Target, a YbaK/aminoacyl-tRNA synthetase-associated domain-containing protein from a Candidatus Lokiarchaeota archaeon: MIEKTREIMKKLGIKGEIFAHPEIDGIHSETVAKKLGVPLRRIIKCLILKSKRGESIAAVLLGEDKLDINALEIISGCKKLSFASEGLVLEKTGFRVGGIPPFAVIGKMPVFVDKKVLEVSKLIGSGGTRFHGLKFNSKVFNHLDCKICDISKGKE

Starting design, a 65-residue minibinder: MNEEVEEAAEELMKNPTPENFKRLGKLFAEYVEKFKNAKSEEEREEYKLALRMMGFVLEGALKKL

Co-folded model of the target and the binder:
Amino acid sequence: MIEKTREIMKKLGIKGEIFAHPEIDGIHSETVAKKLGVPLRRIIKCLILKSKRGESIAAVLLGEDKLDINALEIISGCKKLSFASEGLVLEKTGFRVGGIPPFAVIGKMPVFVDKKVLEVSKLIGSGGTRFHGLKFNSKVFNHLDCKICDISKGKE
Amino acid sequence: MNEEVEEAAEELMKNPTPENFKRLGKLFAEYVEKFKNAKSEEEREEYKLALRMMGFVLEGALKKL
Repeated sequence: MIEKTREIMKKLGIKGEIFAHPEIDGIHSETVAKKLGVPLRRIIKCLILKSKRGESIAAVLLGEDKLDINALEIISGCKKLSFASEGLVLEKTGFRVGGIPPFAVIGKMPVFVDKKVLEVSKLIGSGGTRFHGLKFNSKVFNHLDCKICDISKGKE
Repeated sequence: MNEEVEEAAEELMKNPTPENFKRLGKLFAEYVEKFKNAKSEEEREEYKLALRMMGFVLEGALKKL
């Protein structure tokens, strides 16, 4: 699994450090931050959604923030967005829910990055497995095929 | 990372049996030898990353007992 993450990073020109960590089973950012010994605000998440028409899109935001689905519907033009099932996430991304590197689907579906992500320079996301994380700089999003926008609505 | 390592780690996480502990433990020992005999710093870091992951898997599986 980390080879897939490395291949994506190479293809996209992303510099970052993959590191091993204790098992993280789930997507609760407070638990992740505690287990890693890092500030909660450094944790990033990648969420996969589907529209009524069957379109898949990705939302990338700070783990501590809640996705503003209504804002995302307006910005993306997608109607009646809902979170993709675990099966759909695996099919579309090759990763499990909670294990999606934040840039993994750039070039595969529309990606929307919350503007607050860029306020945090040193981010920590999934490295592609329950035992791997990825340290990287948020500035990479300025050079990737994604839309920087306002899609968060406060803390979870 | 070797597919065999990933499979052994997943199986141990799902089912922490003596057999599954032994399977991953053997791979850990093999990777210690690979780390000792690494031909480049890149190889050494790869083996070290795998060893660290296996260590976390072993510890996590013990906590489930």

The target site combines helical residues (Ile2, Arg6), strand residues (Ile18, Phe19, Ala20, His132) and loop residues (Met1, His21, Pro22, Phe131). The binder meets it with its N-terminus and first and third helices. None of these binders has been made or assayed, so all structures and binding effects are predictions.

Each round mutates the baseline, the best design so far. Mutated residues always belong to the binder, and their contact partners to the target.

Round 1. What does L49Y/F56N do? In helix 3, Leu49 rests on target Ile18, Phe19 and Ala20, and Phe56 on Ala20, His21, Pro22 and Phe131.

Result: Computed binding goes down sharply, and no reliable pose emerges. Tyrosine may crowd the strand, while the small, polar asparagine probably leaves nonpolar surface uncovered.

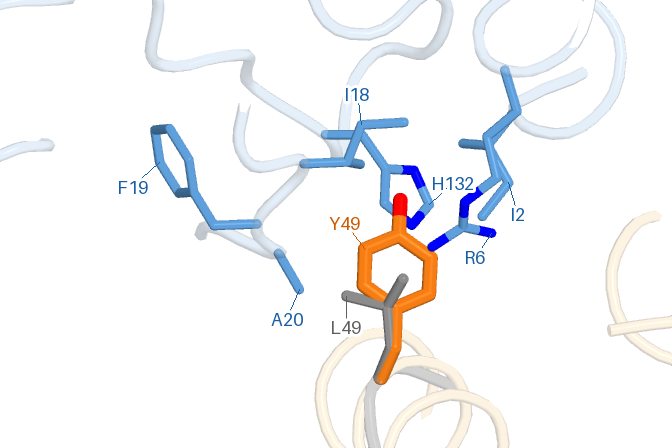
L49Y overlaid on the earlier pose near target Ile18, Phe19 and Ala20, with the old side chain gray, the new one orange and target residues blue. The close-ups each come from a single predicted structure, whose polar contacts are dashed; the discussion ignores those that don't recur across predictions.

Round 2. How does F56R/V57M fare? Phe56 covers target Ala20 to Pro22 and shares Phe131 with Val57.

Result: Predicted affinity falls steeply, leaving the binder's placement uncertain. A charge against this largely nonpolar patch is a plausible cause, though the longer methionine may contribute.

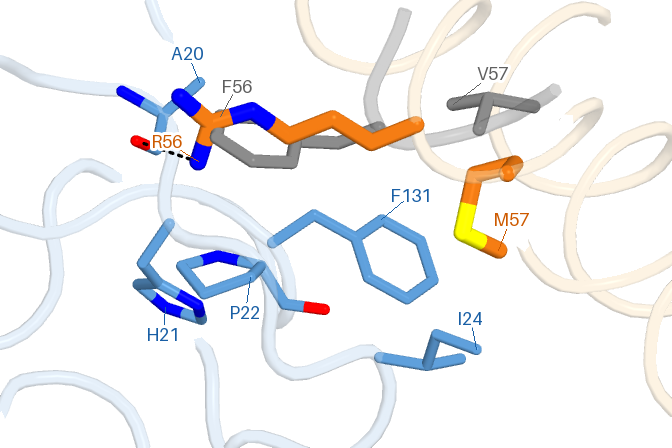
F56R/V57M beside target Ala20, His21, Pro22 and Phe131.

Round 3. What follows from M1I/E46Q/M53I? Binder Met1 touches target Ile2, Glu46 forms a salt bridge with Arg6, and Met53 lies against Phe131 and His132.

Result: The combination is predicted to weaken binding, and the complex cannot be modelled with confidence. Glutamine lacks the charge for a salt bridge, and branched isoleucines may fit less easily than flexible methionines.

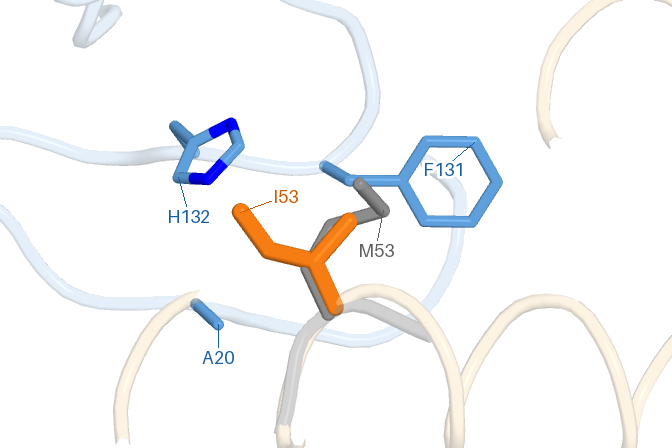
M53I overlaid on the earlier pose near target Phe131 and His132.

Round 4. What about E46D/R52E/M53A, all in helix 3? Glu46 pairs with target Arg6, Arg52 grazes Ala20, and Met53 contacts Phe131 and His132.

Result: Computed binding goes up, and this becomes the baseline. Asp46 keeps the salt bridge despite nearing the target's like-charged Glu3, Glu52 still grazes Ala20, and Ala53 touches only Phe131. Binder Met1 and Ala9 gain Phe131 as Phe56 loses it, while Glu6 trades its hydrogen bond to target Met1 for packing on Thr129. A smaller residue 53 may let the binder settle differently, but no mutation is tested alone.

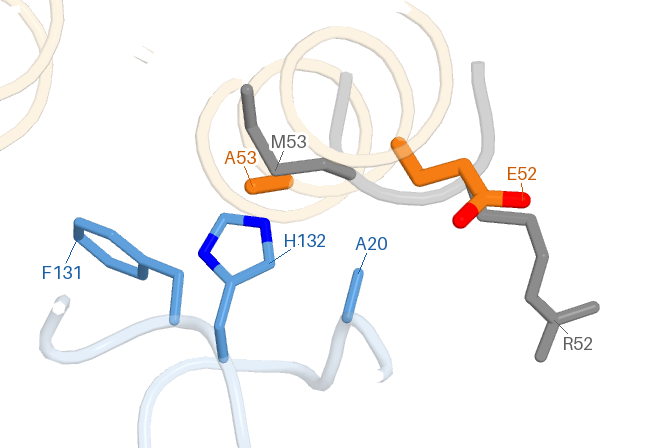
M53A and R52E near target Ala20, Phe131 and His132.

Round 5. Where does E6F/L49S/E52Y lead? Glu6 leans on target Thr129, and Glu52 skims Ala20. Leu49 now nestles among Ile2, Ile18, Phe19 and His132, with a backbone hydrogen bond to His132.

Result: Predicted affinity drops far below the baseline, with no dependable pose. Serine is probably too small and polar to fill leucine's place, and the new rings may also interfere.

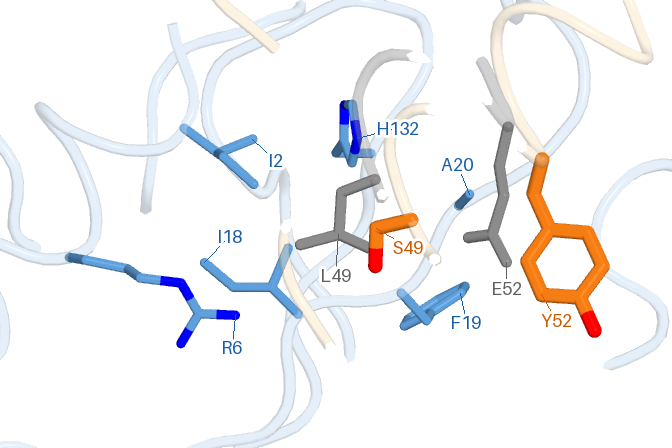
L49S and E52Y near target Ile18, Phe19, Ala20 and His132.

Round 6. What is the effect of A9V/E42W/F56I? Ala9 in helix 1 touches target Phe131, Glu42 in helix 3 lies along Arg6 and pairs with Lys10, and Phe56 covers Ala20 to Pro22.

Result: Computed binding goes down a long way, and the pose is unresolved. Tryptophan cannot replace the ion pair, and valine and isoleucine, branched near the backbone, may suit these helices poorly.

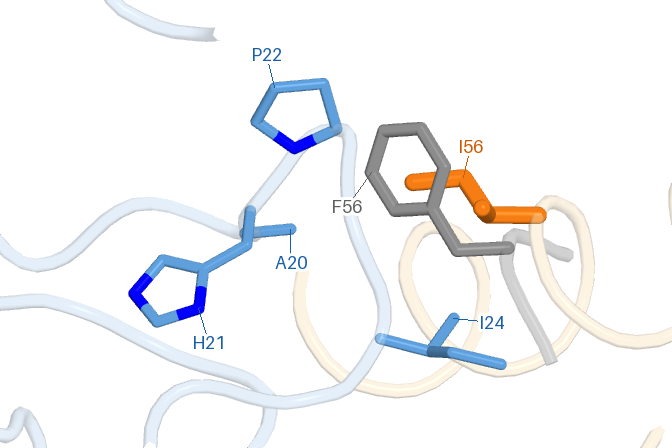
F56I beside target Ala20, His21 and Pro22.

Round 7. How does E7L/M13L in helix 1 compare? Glu7 only brushes target Arg96, and Met13 now only brushes Glu23.

Result: Predicted affinity rises, so both mutations are kept. Leu7 remains peripheral, while Leu13 packs against Glu23 and Phe131, and Ala53 loses its packing on Phe131. Leucine's fit at 13 could explain the gain, though the pair is not separated.

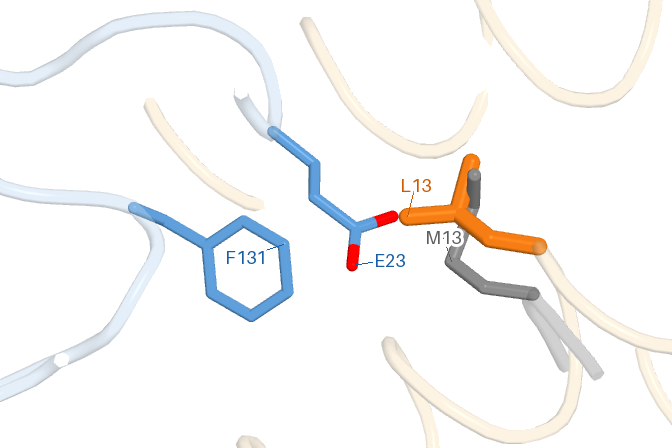
M13L beside target Glu23 and Phe131.

Round 8. What happens with M1L/A53L/F56K? Binder Met1 touches target Ile2, Phe131 and His132 and makes a backbone hydrogen bond to Glu3. Ala53 sits just off Ala20, Phe131 and His132, and Phe56 covers Ala20 to Pro22.

Result: These mutations are predicted to weaken binding greatly, and no trustworthy pose is found. Lysine again puts charge on a mostly nonpolar patch, and either leucine may fit badly near Phe131.

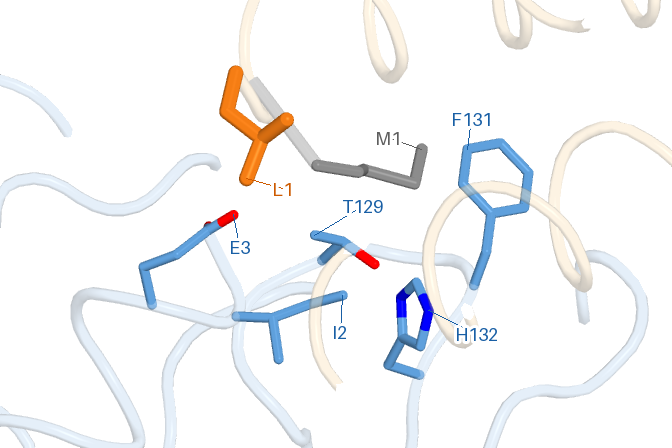
M1L overlaid on the earlier pose near target Ile2, Phe131 and His132.

Round 9. What does L13Q/A50L/A53M bring? Leu13 contacts target Glu23 and Phe131. Ala50 lightly touches Ile2 and His132, and Ala53 does the same with Ala20, Phe131 and His132.

Result: Predicted affinity falls substantially. Gln13 retains only Phe131, Leu50 reaches Ile2, and Met53 regains Phe131 and His132. Binder Met1 loses those same partners and its hydrogen bond to Glu3, suggesting that bulk in helix 3 displaces it.

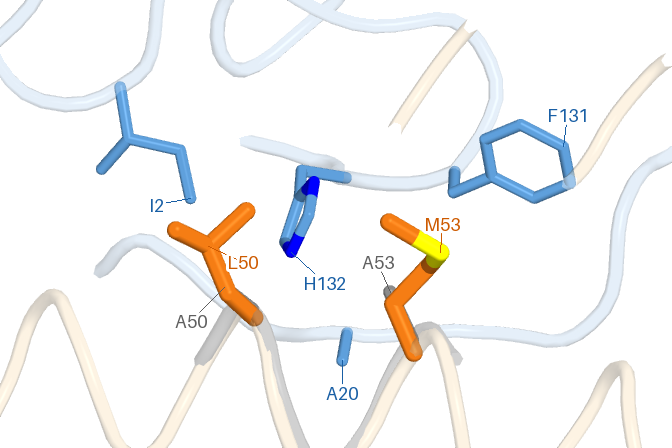
A53M and A50L near target Ile2, Phe131 and His132.

Round 10. How does E3I/F56M/L58F turn out? Binder Glu3 grazes target Met1 and Arg96, Phe56 covers Ala20 to Pro22, and Leu58 has no lasting target contact.

Result: Computed binding goes up, giving a new baseline. Ile3 packs against target Met1, Leu90 and Arg96, Met56 keeps phenylalanine's partners, and Phe58 stays off the interface. The two chains' Met1 backbones form a hydrogen bond, and binder Glu6 pairs with Arg96. The added nonpolar packing at 3 is a plausible, unisolated contributor.

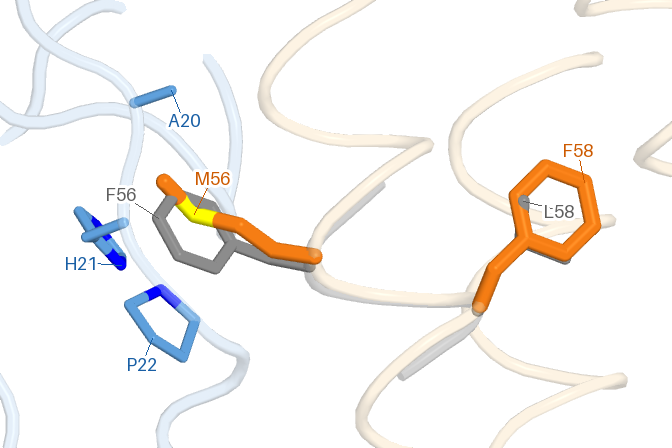
F56M and L58F, with target Ala20, His21 and Pro22.

Round 11. What comes of A9M/L27F/E59V? Ala9 touches target Phe131, whereas Leu27 in helix 2 and Glu59 in helix 3 make no consistent contact.

Result: Computed binding is about the same, and the baseline stands. Met9 also touches Phe131, but binder Met1 no longer does, so one contact may simply replace another.

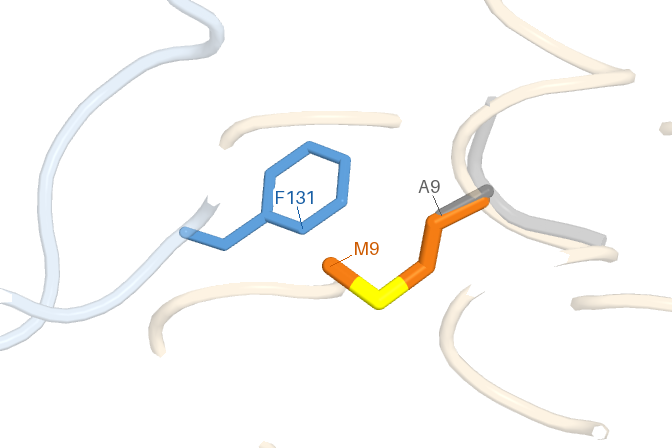
A9M beside target Phe131.

Round 12. What does E6Y/D46R/M56V change? Glu6 pairs with target Arg96 and touches Thr129. Asp46 lies against Glu3 and Arg6, pairing with the latter, and Met56 covers Ala20 to Pro22.

Result: Predicted affinity falls heavily, without a credible pose. Acidic partners for Arg96 and Arg6 are removed, Arg46 would likely repel Arg6, and valine may lack methionine's reach.

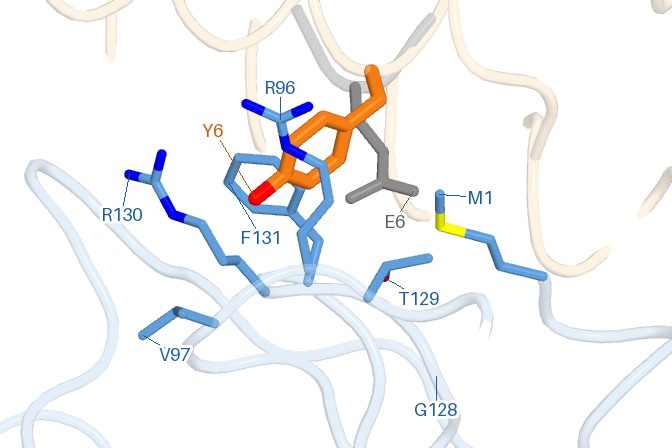
E6Y near target Arg96, Thr129 and Arg130.

Round 13. How does the design respond to M1K/E10Q/E42F? Binder Met1 touches target Phe131 and His132 and bonds to target Met1 through the backbone. Glu10 pairs with Arg96 and Arg130 and touches Phe131, while Glu42 pairs with Lys10 and touches Arg6.

Result: A large drop in computed binding follows, with no settled pose. Removing acids and adding lysine probably spoils the match to the target's basic residues.

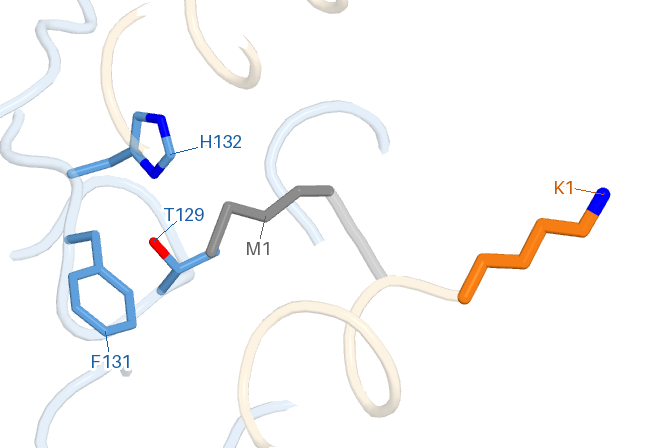
M1K overlaid on the earlier pose near target Thr129, Phe131 and His132.

Round 14. What about N2T/L27F/Y47A? Asn2 in the N-terminal loop, Leu27 in helix 2 and Tyr47 in helix 3 all lack persistent target contacts.

Result: The set is predicted to strengthen binding and is carried forward. The new residues make no steady contact either, so the interface does not explain the gain. An effect on the binder's own fold is possible.

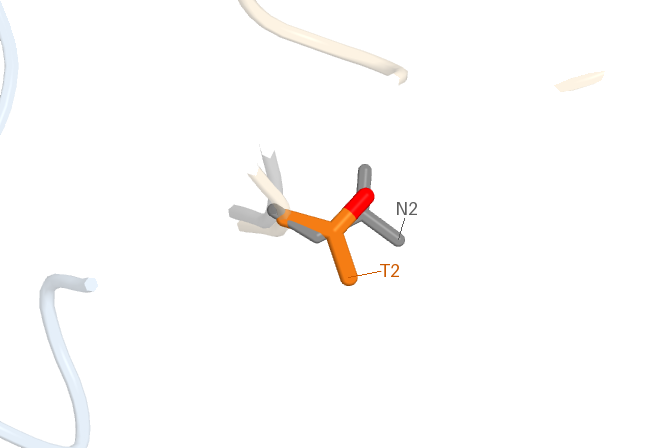
N2T, with no target residue close enough to draw.

Round 15. What follows from L7E/E10N/D46E? Leu7 skims target Arg96, Glu10 pairs with Arg96 and Arg130, and Asp46 pairs with Arg6 beside Glu3.

Result: Computed binding goes down markedly. Glu7 forms a salt bridge with Arg96, but Glu6 loses its own, and Asn10 retains only a hydrogen bond to Arg130. Glu46 keeps Arg6 and adds contacts with Ile2 and the Glu3 backbone. These gains apparently cannot offset the disrupted charge network.

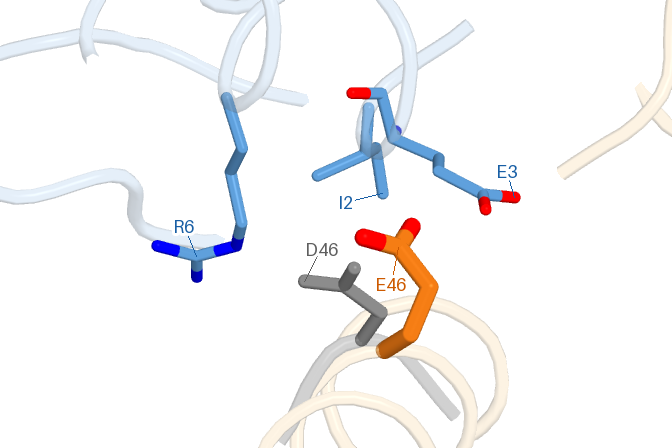
D46E beside target Ile2, Glu3 and Arg6.

Round 16. How does A9W/E10Y/A50Y fare? Ala9 and Glu10 touch target Phe131, Glu10 also pairs with Arg96 and Arg130, and Ala50 grazes Ile2 and His132.

Result: Predicted affinity falls a great deal. Trp9 contacts Thr129 and Phe131, Tyr10 rests on Arg130, and Tyr50 hydrogen-bonds to Glu3 and the Ile2 backbone. However, the salt bridges from positions 6 and 10 vanish, as does the bond between the Met1 backbones. The added rings seem a poor exchange for these interactions.

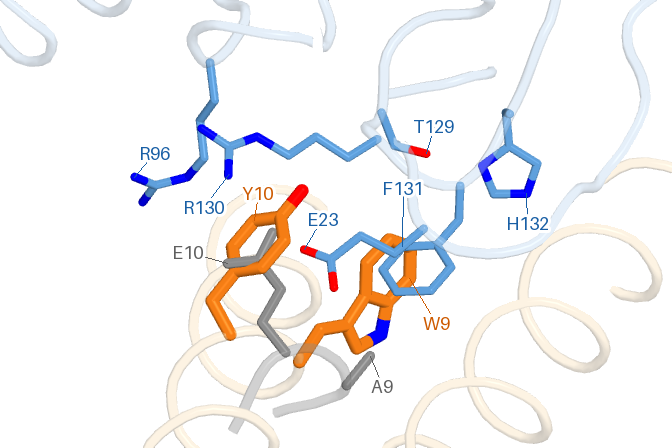
E10Y and A9W near target Arg96, Thr129, Arg130 and Phe131.

Round 17. What happens with I3V/L7G/D46N? Ile3 contacts target Met1, Leu90 and Arg96, Leu7 brushes Arg96, and Asp46 pairs with Arg6 near Glu3.

Result: Computed binding goes down. Val3 reaches only Arg96, Gly7 stays peripheral, and Asn46 offers Arg6 a hydrogen bond in place of a salt bridge. Glu6 loses its pairing with Arg96, and Glu10 nears the target's acidic Glu23. Reduced packing and charge pairing probably contribute, and glycine may loosen the helix.

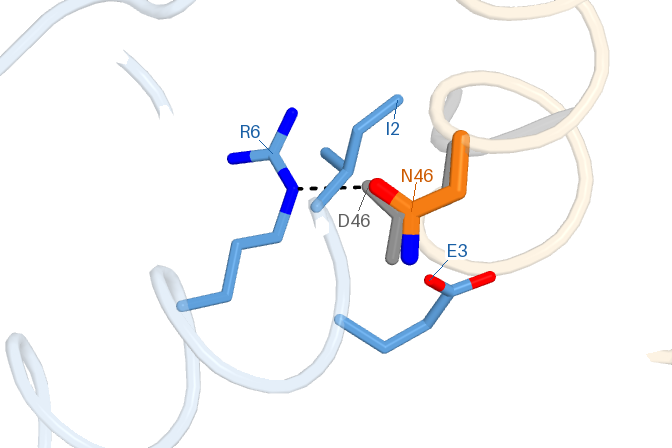
D46N beside target Ile2, Glu3 and Arg6.

Round 18. What does L7D/L49M/M56H do? Leu7 grazes target Arg96, Leu49 sits among Ile2, Ile18, Phe19 and His132, and Met56 covers Ala20 to Pro22.

Result: The mutations are predicted to weaken binding severely. Met49 keeps the backbone hydrogen bond to His132 but packs only on Ile18, and His56 loses Ala20. Asp7 pairs with Arg96 while Glu6 and Glu10 let go of it. As in round 15, an acid at 7 may compete with its neighbours.

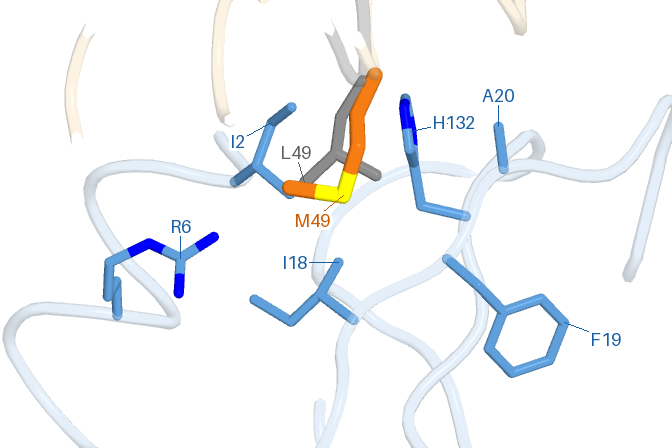
L49M near target Ile2, Ile18, Phe19 and His132.

The best design comes from round 14 and also carries the mutations of rounds 4, 7 and 10. Its interface is modelled with confidence, and its predicted affinity is far above the start.

Final design: MTIEVELAAEELLKNPTPENFKRLGKFFAEYVEKFKNAKSEEEREDAKLALEAMGMVFEGALKKL

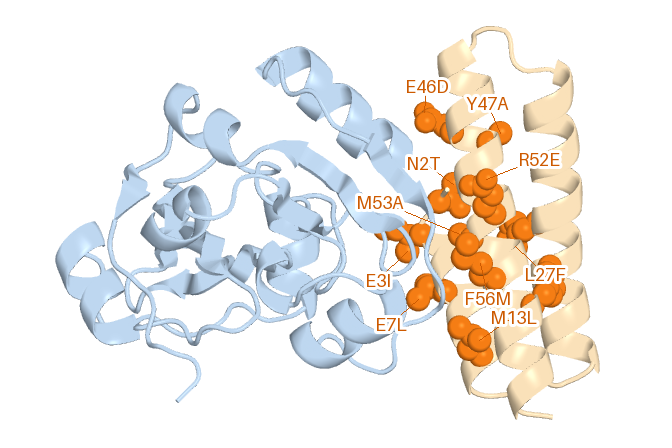
The final complex, with the target pale blue, the binder pale orange and side chains that differ from the start as orange spheres.

Because mutations came in groups, preferences at single positions are inferences. The predictions favor nonpolar binder residues on the target's nonpolar patches: Leu49 against Ile2, Ile18, Phe19 and His132, methionine or phenylalanine at 56 over Ala20 to Pro22, and Ile3 against Met1, Leu90 and Arg96. Binder Met1, Ala9 and Val57 surround target Phe131, with Leu13 nearby on Glu23. Alanines at 50 and 53 appear to leave room for this arrangement.

They also favor acids facing the target's basic residues: Glu6 for Arg96, Glu10 for Arg96 and Arg130, Glu42 for Lys10, and Asp46 for Arg6. They argue against removing those charges, adding an acid at 7, replacing Met1 or Leu49, enlarging 50 or 53, and placing polar, charged or beta-branched residues at 56.